Q: The target is subunit F of NADH-quinone oxidoreductase from Eubacteriales, possibly only one domain of it. The binder is an antibody Fv, a heavy and a light variable domain, with each chain numbered straight through from its first residue.

Target sequence: MRVTICIGSACHLKGSREIIQQLQELVTEHGLSEKVDLNGSFCSGNCVNGVCVTVDDKLYSLKPDDTKEFFEKEILGRL

Starting design: VH: EVQLQQSGAELVRPGASVKLSCTTSGFTFTDFYIHWVKQRPEQGLEWIGRLDAENGDTKYDPKFQGKATITVDTSSNTAYLHLSSLTSEDTAVYYCDGVVRGQARPYWGPGTSVTVSS VL: DIVMTQSPSSLTVTTGEKVTMTCKSSQSLLDEDDRGYPLTWYQQKPGQSPKLLIYWGIIRASGVPDRFTGSGSGTDFTLSISGVQAEDLAVYYCQNSDLDYSTFGAGTKLELK

In silico complex, binder last:
């Protein structure tokens, strides 16, 4: 499973760094480091409502406070 | 998968010139930034400069201006590092590393050893 | 002209210990477009090419063990190893990975007792 978090300037200001740190922590805590590949990339600027996060081919918009729920639903729930 | 291939080891005499190559695969070549890095024996890493493969633009560390020239051949997906007026100080491993535009992760080549010997 | 200063220059530790090393830049590494910090950490074992550990200050590269953690911001950055293993014996370099001008720190050598 490939998870890509936008690190562009708009997403940096919306908290992409916090989302990355939380996701890396959650992946480690659940022993998923060999199943979940976390990456950073620059998005095309479509991050109006939050940070762009892609899980495989699906695009999501995420806020830092929603990261744990997102991980449980869209990462764990899809494994 | 992005991969960088580098030319083989060089043994050259003082005063000569050498041309090192870095060939990319796994992504469109013109989307790469190609950086060149020098490492002398048992020393740290020194950034030489970089190529923007889209437009051929180059930037250099001032220490390497007049010593190093970066060129490109887009038809062969290859960047070159030219080193001139070689001295023993140029004995080093020379790495290329590539960053794809829109991505943040660097990809390193295996390095090319250059030995300048009398 | 951004100078990258690594400390300490060397560390001697026992397996299982937590290791922390620092990298300080002479200016803020916040990208000109506010895109974050182009700070990269490498591990280099004797006779090998540098291996990517952490890019963009905090992102662990694929295949890098979880015990490696990048942190910090602005001018102060840290690489931590939360349980050093024998295979971690290497020199660790930080880099300002700016696309137009890049610089490396001098390295931190990690040794085992």
């Amino acid at each position: 499973m490939r998870v890509t978090i936008c690190i562009g300037s708009a997403c940096h200001l919306k908290g992409s760094r916090e989302i990355i740190q939380q996701l890396q922590e959650l992946v480690t805590e659940h022993g998923l480091s060999e199943k979940v590949d976390l990456n950073g990339s620059f998005c095309s600027g479509n991050c109006v409502n939050g940070v762009c996060v892609t899980v495989d081919d699906k695009l999501y918009s995420l806020k830092p406070d929603d990261t744990k729920e997102f991980f449980e639903k869209e990462i764990l729930g899809r494994l | 998968e992005v991969q960088l291939q580098q030319s083989g080891a060089e043994l050259v005499r003082p005063g000569a010139s050498v041309k090192l190559s870095c060939t990319t695969s796994g992504f469109t070549f013109t989307d790469f930034y190609i950086h060149w890095v020098k490492q002398r024996p048992e020393q740290g890493l020194e950034w030489i400069g970089r190529l923007d493969a889209e437009n051929g633009d180059t930037k250099y560390d001032p220490k390497f201006q007049g010593k190093a020239t970066i060129t490109v051949d887009t038809s062969s997906n290859t960047a070159y590092l030219h080193l001139s007026s070689l001295t023993s100080e140029d004995t080093a491993v020379y790495y290329c590393d590539g960053v794809v535009r829109g991505q943040a992760r660097p990809y390193w080549g295996p390095g090319t050893s250059v030995t300048v010997s009398s | 002209d951004i100078v990258m200063t690594q400390s300490p220059s060397s560390l001697t530790v026992t397996t299982g210990e937590k290791v922390t090393m620092t990298c300080k830049s002479s200016q803020s590494l916040l990208d000109e477009d506010d895109r974050g910090y182009p700070l990269t950490w490498y591990q280099q074992k004797p006779g090998q090419s540098p291996k990517l550990l952490i890019y963009w200050g905090i992102i662990r590269a694929s295949g890098v063990p979880d015990r490696f953690t990048g942190s910090g911001s602005g001018t102060d950055f840290t690489l931590s190893i939360s349980g050093v293993q024998a295979e971690d014996l290497a020199v660790y370099y930080c880099q300002n990975s700016d696309l137009d001008y890049s610089t490396f720190g001098a390295g931190t050598k990690l040794e085992l007792k």

How does the starting design sit?

A: Mostly on its light chain. Light I58 packs on target R17 and I20, light I59 on target I20, and light W56 on target I7 and F42. Light R35 packs on target G8, S9 and F42, while the side chain of light Y55 hydrogen-bonds to the backbone of target G40. Backbone hydrogen bonds join light D33 to target S9, light I58 and R60 to target Q24, and light G72 to target R17. The heavy chain adds G102, whose backbone hydrogen-bonds to target S41 and F42. All structures and outcomes here are computed by a prediction model, and none has been confirmed by experiment. This design is the first reference.

Q: The first trial combines heavy G102->V, light D34->Y and light I59->R. What happens?

A: Heavy G102 makes the backbone bonds to target S41 and F42, light D34 only grazes target S9 and H12, and light I59 packs on target I20. The trio brings a large predicted loss, so the reference stays. The model finds no reliable placement for the variant, so its new contacts can't be read. Placing a charged arginine near nonpolar target I20 may contribute, but the three substitutions can't be separated.

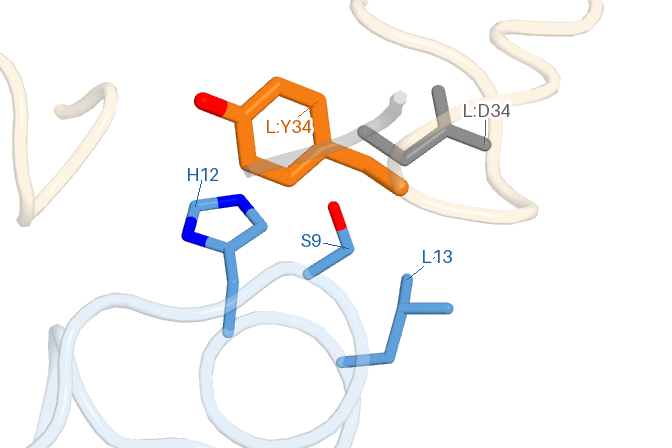
Light D34->Y beside target S9, H12 and L13, with the old side chain gray, the new one orange and the target's residues blue. Only one of the repeated predictions is pictured each time, with dashes for its possible hydrogen bonds; the text counts only contacts that most of the models share.

Q: Next, light L30->M alone?

A: Light L30 has no steady contact with the target. The substitution leaves the prediction essentially level, and the reference is kept. Light M30 now packs on target H12, but it swaps one nonpolar side chain for another, which probably explains why so little changes.

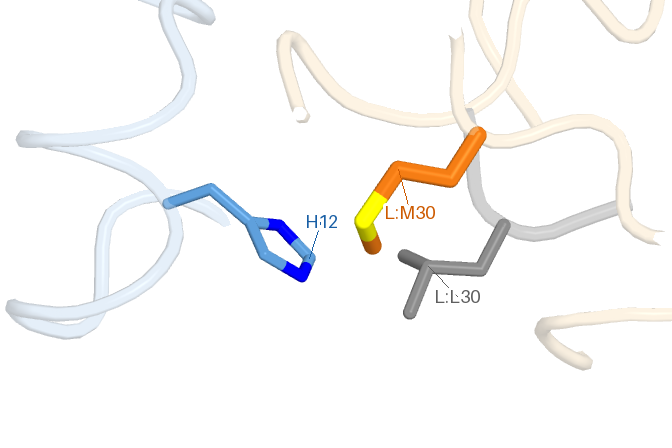
Light L30->M beside target H12.

Q: And light R35->E, also alone?

A: Light R35 lies against target G8, S9 and F42. With glutamate there, the design is expected to be a much weaker binder, and it is set aside. Its pose is too uncertain to show any contacts. The swap reverses the charge and shortens the side chain, and either could matter in this setting.

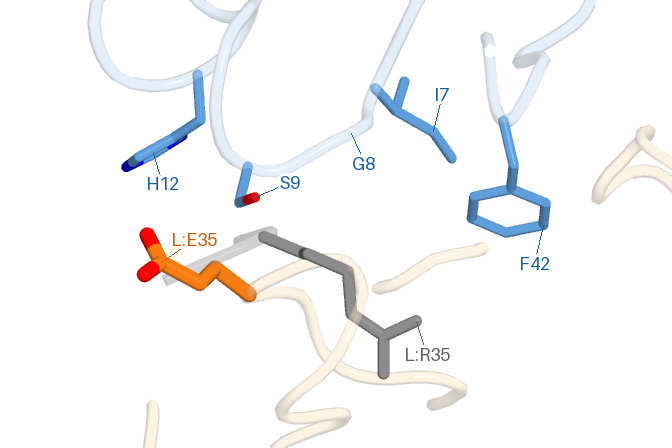
Light R35->E with target I7, G8, S9, H12 and F42.

Q: What about light G36->T + light Y55->Q + light R60->T?

A: Light G36 has no steady target contact. Light Y55 reaches the backbone of target G40 with its side chain, and light R60 uses its own backbone to bond with target Q24. Together the substitutions make the modelled interface deteriorate badly, so the reference is unchanged. The variant can't be placed with confidence. Losing the tyrosine's aromatic ring is one plausible cause, though nothing here isolates it.

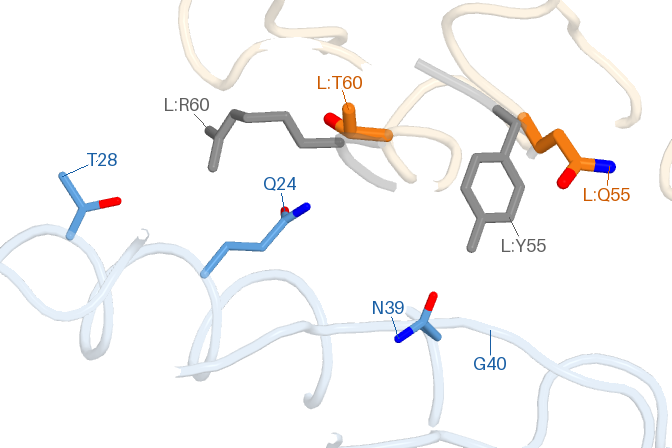
Light R60->T and light Y55->Q with target Q24, T28, N39 and G40.

Q: Light G57->E puts a charge where there was no side chain. How does it fare?

A: Light G57 makes no steady contact with the target. The trial comes out about even with the reference, which stays in place. Light E57 does form a salt bridge with target R17, as opposite charges should. That the prediction hardly moves suggests this pairing adds little by itself.

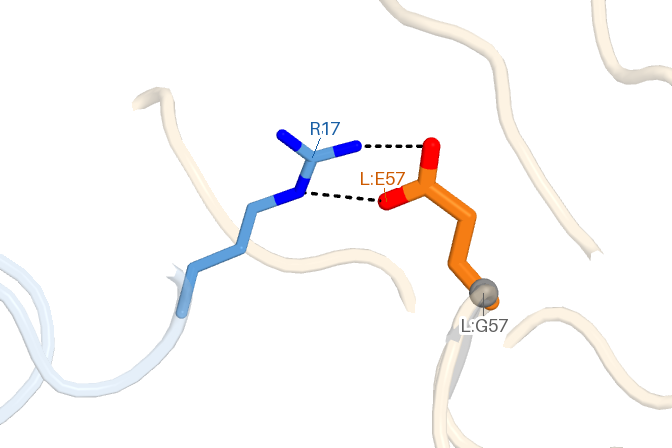
Light G57->E beside target R17.

Q: Light I59->D is tried alone. What does the model say?

A: Light I59 packs on target I20. Changing it to aspartate comes out far behind in the prediction, and the reference holds. No dependable pose remains to inspect. The likely reason is that a charged carboxylate is a poor partner for a nonpolar isoleucine.

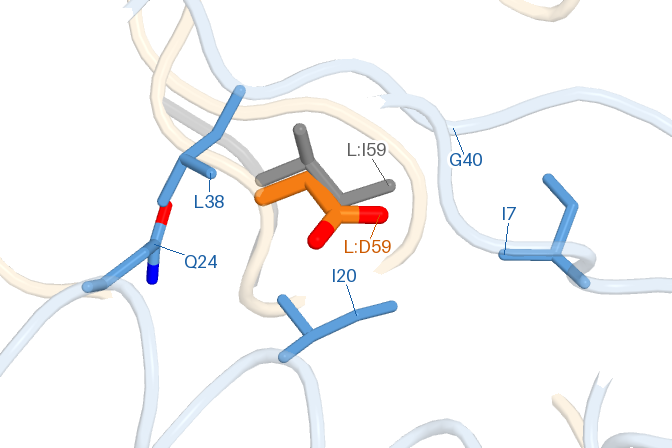
Light I59->D laid onto the earlier design's pose, with target I7, I20, Q24, L38 and G40.

Q: Then light D33->E + light I59->S?

A: Light D33 bonds through its backbone to target S9, and light I59 again covers target I20. The pair gives another large predicted loss and is dropped. The model can't settle on a pose. Serine is smaller and more polar than isoleucine, so it should cover target I20 less well, but the glutamate may share the blame.

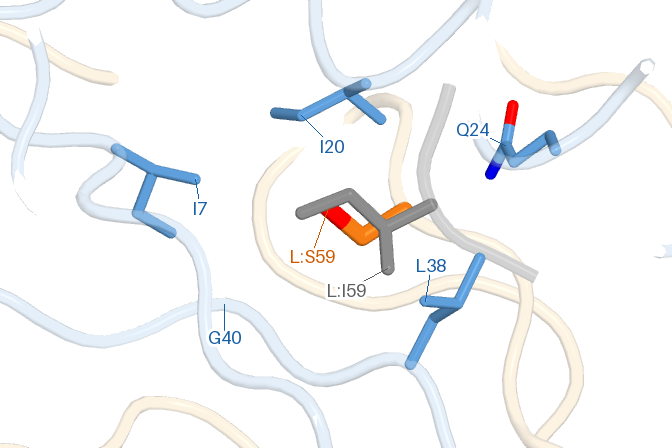
Light I59->S with target I7, I20, Q24, L38 and G40.

Q: Light D34->L, on its own?

A: Light D34 makes only slight contact with target S9 and H12. Even so, the leucine variant is expected to be a far weaker binder, and the reference remains. Its placement is unreliable. The substitution removes a charge, but such faint contacts don't explain so large a drop.

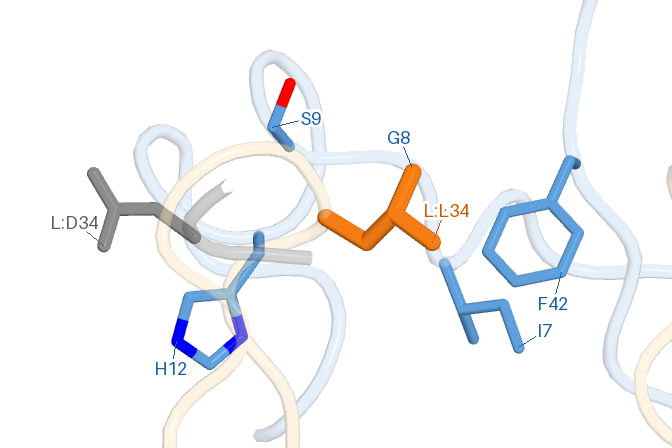
Light D34->L laid onto the earlier design's pose, with target I7, G8, S9, H12 and F42.

Q: Heavy G102->F + light R35->I?

A: Heavy G102 holds target S41 and F42 through its backbone, and light R35 packs on target G8, S9 and F42. With both replaced, the modelled interface deteriorates sharply, so nothing is carried forward. No trustworthy contacts can be listed. Phenylalanine adds bulk where glycine had none, while isoleucine removes a charge; the trial can't say which matters more.

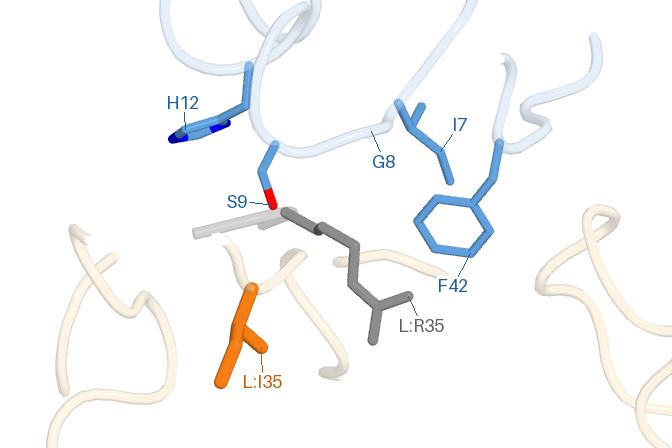
Light R35->I with target I7, G8, S9, H12 and F42.

Q: Heavy G102->K + light W56->Y + light G57->D?

A: Heavy G102 makes its two backbone links, light W56 packs on target I7 and F42, and light G57 touches nothing steadily. This set shows a predicted gain and becomes the new reference. Light Y56 keeps both of the tryptophan's contacts, and light D57 forms a salt bridge with target R17. Heavy K102 keeps the backbone bond to target F42 but loses the one to S41. Elsewhere, light I58 adds target Q21, light I59 adds target I7, and light S62 hydrogen-bonds to target D37, while light R35 leaves target S9. The new charge pair may help, but credit can't be divided among the three.

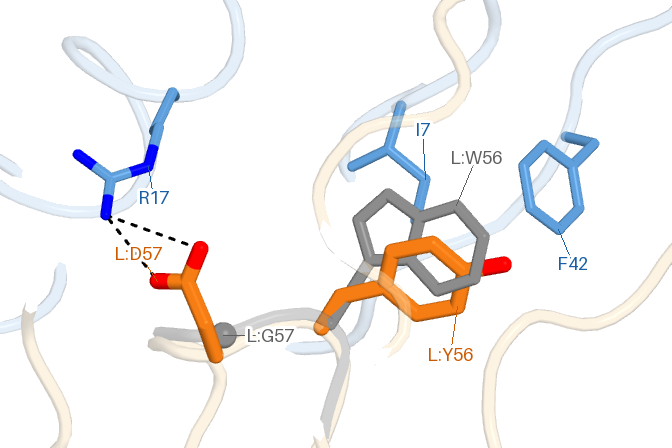
Light W56->Y and light G57->D with target I7, R17 and F42.

Q: From that new reference, light S62->W?

A: Light S62 hydrogen-bonds to target D37. The tryptophan comes out ahead in the prediction and is carried forward. Light W62 gives up that hydrogen bond but packs on target E34, V36 and D37. Since this is the only substitution, the gain belongs to it, probably because the large aromatic side chain covers more of the target than serine can.

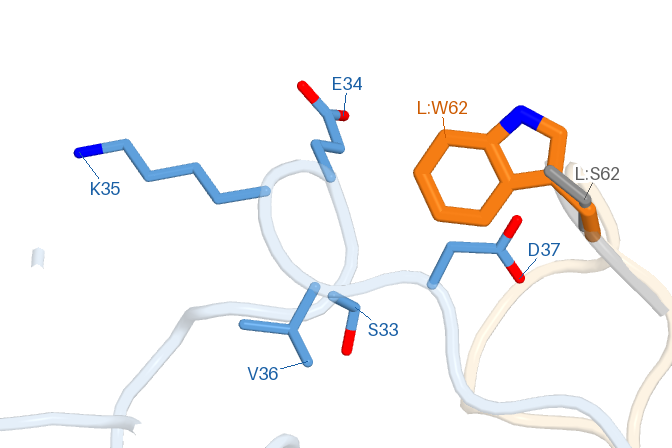
Light S62->W with target S33, E34, K35, V36 and D37.

Q: Light Y56->V + light W62->R?

A: Light Y56 packs on target I7 and F42, and light W62 on target E34, V36 and D37. The result is a large predicted loss, and the reference stays. Light V56 keeps target I7 but loses F42. Light R62 gains a salt bridge with target D37 but no longer packs on E34 or V36. Heavy A104 now reaches target I7, and light D31 and D34 bond to target S9, while light I58 leaves target Q21 and light I59 leaves I7. Two aromatic side chains are lost together, which probably outweighs the new charge pair.

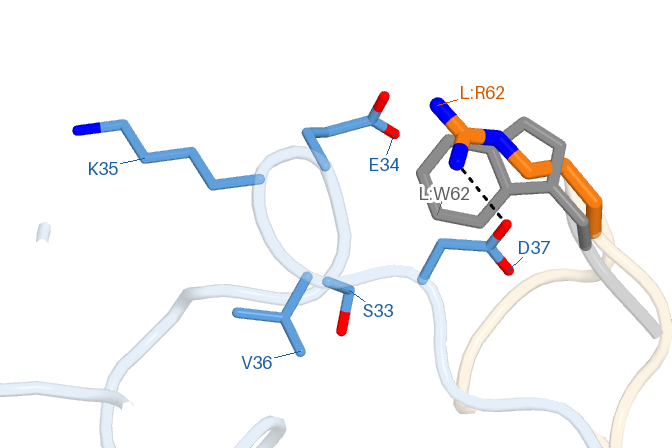
Light W62->R with target S33, E34, K35, V36 and D37.

Q: Heavy K102->P + light R35->E?

A: Heavy K102 has a backbone bond with target F42, and light R35 packs on that same phenylalanine. This pair improves the modelled interface and becomes the reference. Heavy P102 keeps the link to target F42 and restores the one to S41, and light E35 packs on target S9 and F42. Light R35->E alone fell far behind in the starting design, so its effect seems to depend on its surroundings. Which partner drives the gain is unclear.

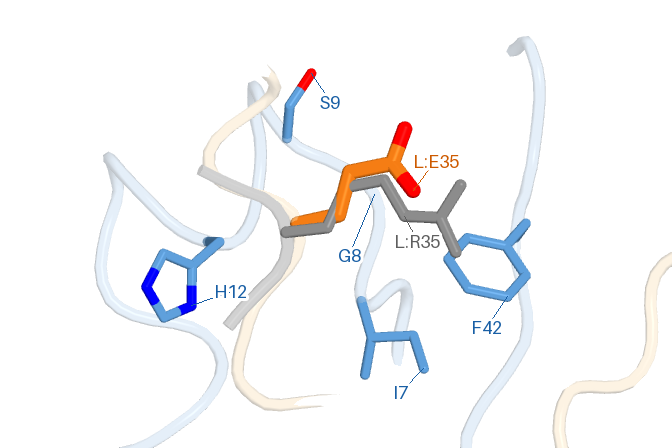
Light R35->E with target I7, G8, S9, H12 and F42.

Q: Light D33->N + light I59->Q?

A: Light D33 has its backbone bond to target S9, and light I59 packs on target I20. Both changes together are expected to give a much weaker binder, so they go no further. Light N33 has no steady contact, and light Q59 turns up on target N39 instead of I20. Light E35 also leaves target S9, and light R60 loses its bond to target Q24, though heavy A104 gains target I7. Polar glutamine is probably a poorer match for target I20 than isoleucine, but light D33->N could be just as costly.

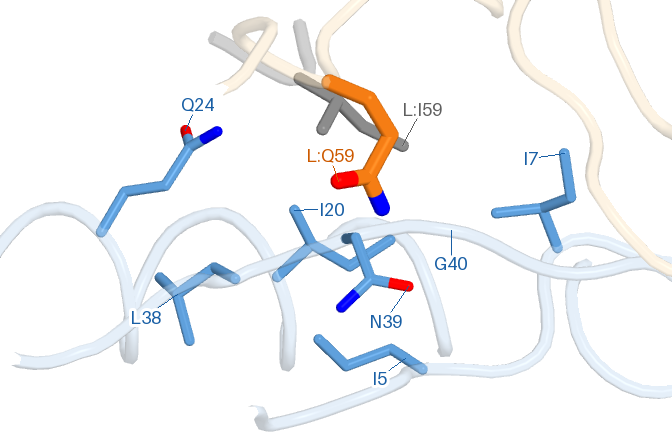
Light I59->Q with target I5, I7, I20, Q24, L38, N39 and G40.

Q: Heavy A104->P + light Y55->L + light D57->N?

A: Heavy A104 packs on target F42, light Y55 hydrogen-bonds to the backbone of target G40, and light D57 pairs with target R17. The variant falls far behind in the prediction, leaving the reference as it was. Its pose is too doubtful to read. Leucine can't make a side-chain hydrogen bond and neutral asparagine can't form a salt bridge, so either loss may count, as may the proline.

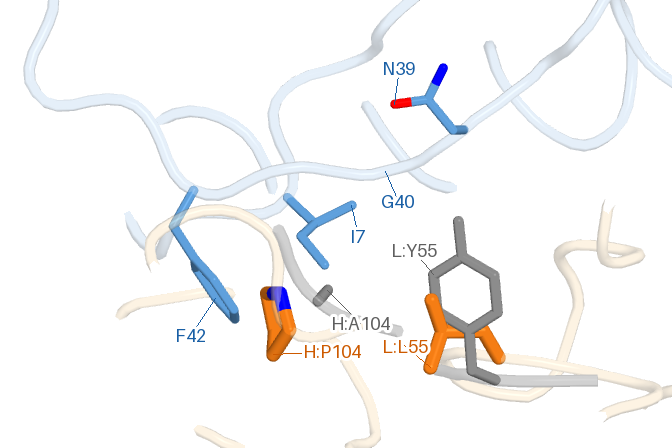
Heavy A104->P and light Y55->L laid onto the earlier design's pose, with target I7, N39, G40 and F42.

Q: Light E35->R + light G36->N + light I58->F?

A: Light E35 packs on target S9 and F42, light G36 barely meets target H12, and light I58 packs on target R17, I20 and Q21 while its backbone bonds to Q24. Here too the predicted loss is large, and the reference is kept. Light R35 shifts to target H12, light N36 bonds to the backbone of target I7, and light F58 keeps the packing but not the bond to Q24. Light W62 gains a bond to target S33, while light L30, D66 and G72 lose contacts with target H12, S33 and R17. Phenylalanine's larger size may disturb the fit, but the cause isn't isolated.

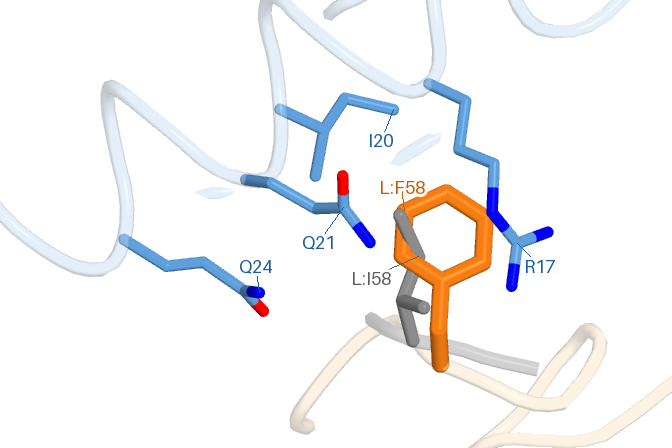
Light I58->F with target R17, I20, Q21 and Q24.

Q: Light L30->N + light I59->Y + light R60->L?

A: Light L30 packs on target H12, light I59 on target I20, and light R60 bonds through its backbone to target Q24. The trio brings a large predicted loss and the reference stands. No firm pose emerges. Tyrosine is bulkier than isoleucine and asparagine more polar than leucine, so either could spoil the fit.

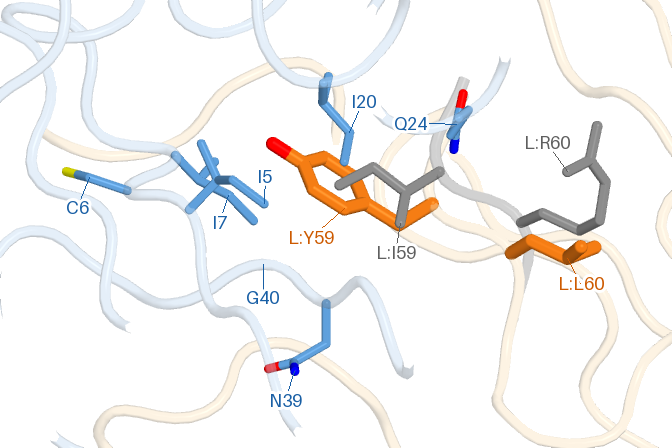
Light I59->Y and light R60->L with target I5, C6, I7, I20, Q24, N39 and G40.

Q: Which design is best overall?

A: The reference set by heavy K102->P + light R35->E. Compared with the start, it carries heavy G102->P and light R35->E, W56->Y, G57->D and S62->W, and it shows a large predicted gain with a confident modelled interface.

Final design: VH: EVQLQQSGAELVRPGASVKLSCTTSGFTFTDFYIHWVKQRPEQGLEWIGRLDAENGDTKYDPKFQGKATITVDTSSNTAYLHLSSLTSEDTAVYYCDGVVRPQARPYWGPGTSVTVSS VL: DIVMTQSPSSLTVTTGEKVTMTCKSSQSLLDEDDEGYPLTWYQQKPGQSPKLLIYYDIIRAWGVPDRFTGSGSGTDFTLSISGVQAEDLAVYYCQNSDLDYSTFGAGTKLELK

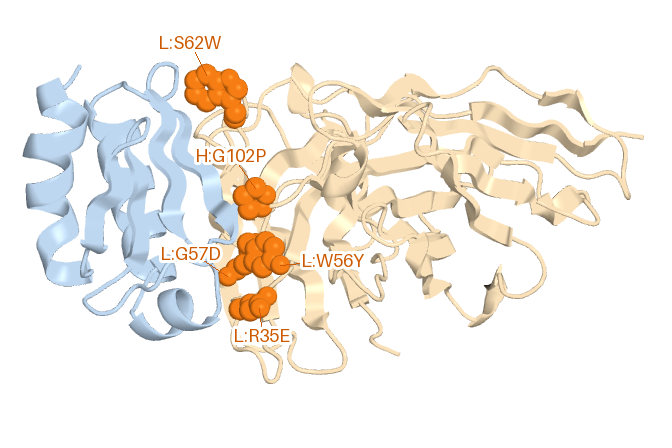
The whole final complex, with the target pale blue, the binder pale orange and the side chains that differ from the start as orange spheres.

Q: What does this target want from a binder?

A: The predictions favor a light chain that covers the nonpolar patch around target I7, I20 and F42. Isoleucine at light 59 suits target I20: aspartate alone costs a lot, and arginine, serine, glutamine and tyrosine all sit in losing combinations. Isoleucine at light 58 and an aromatic at light 56 look worth keeping, though their replacements were never tested alone.

The clearest gain is a large aromatic at light 62, over target E34 and D37. An acid at light 57 can pair with target R17, but glutamate there changed little alone, so it is a modest aid at best. Light Y55 is best left alone, since both replacements came in losing groups. Light D34 also seems important, because leucine alone was costly, for reasons the contacts don't show.

Two positions need more caution. At heavy 102, the backbone links to target S41 and F42 matter more visibly than the side chain: proline and lysine appear in gains, valine and phenylalanine in losses, always with other changes. At light 35, glutamate fails in the starting design yet belongs to the best one, so that choice should be judged in context.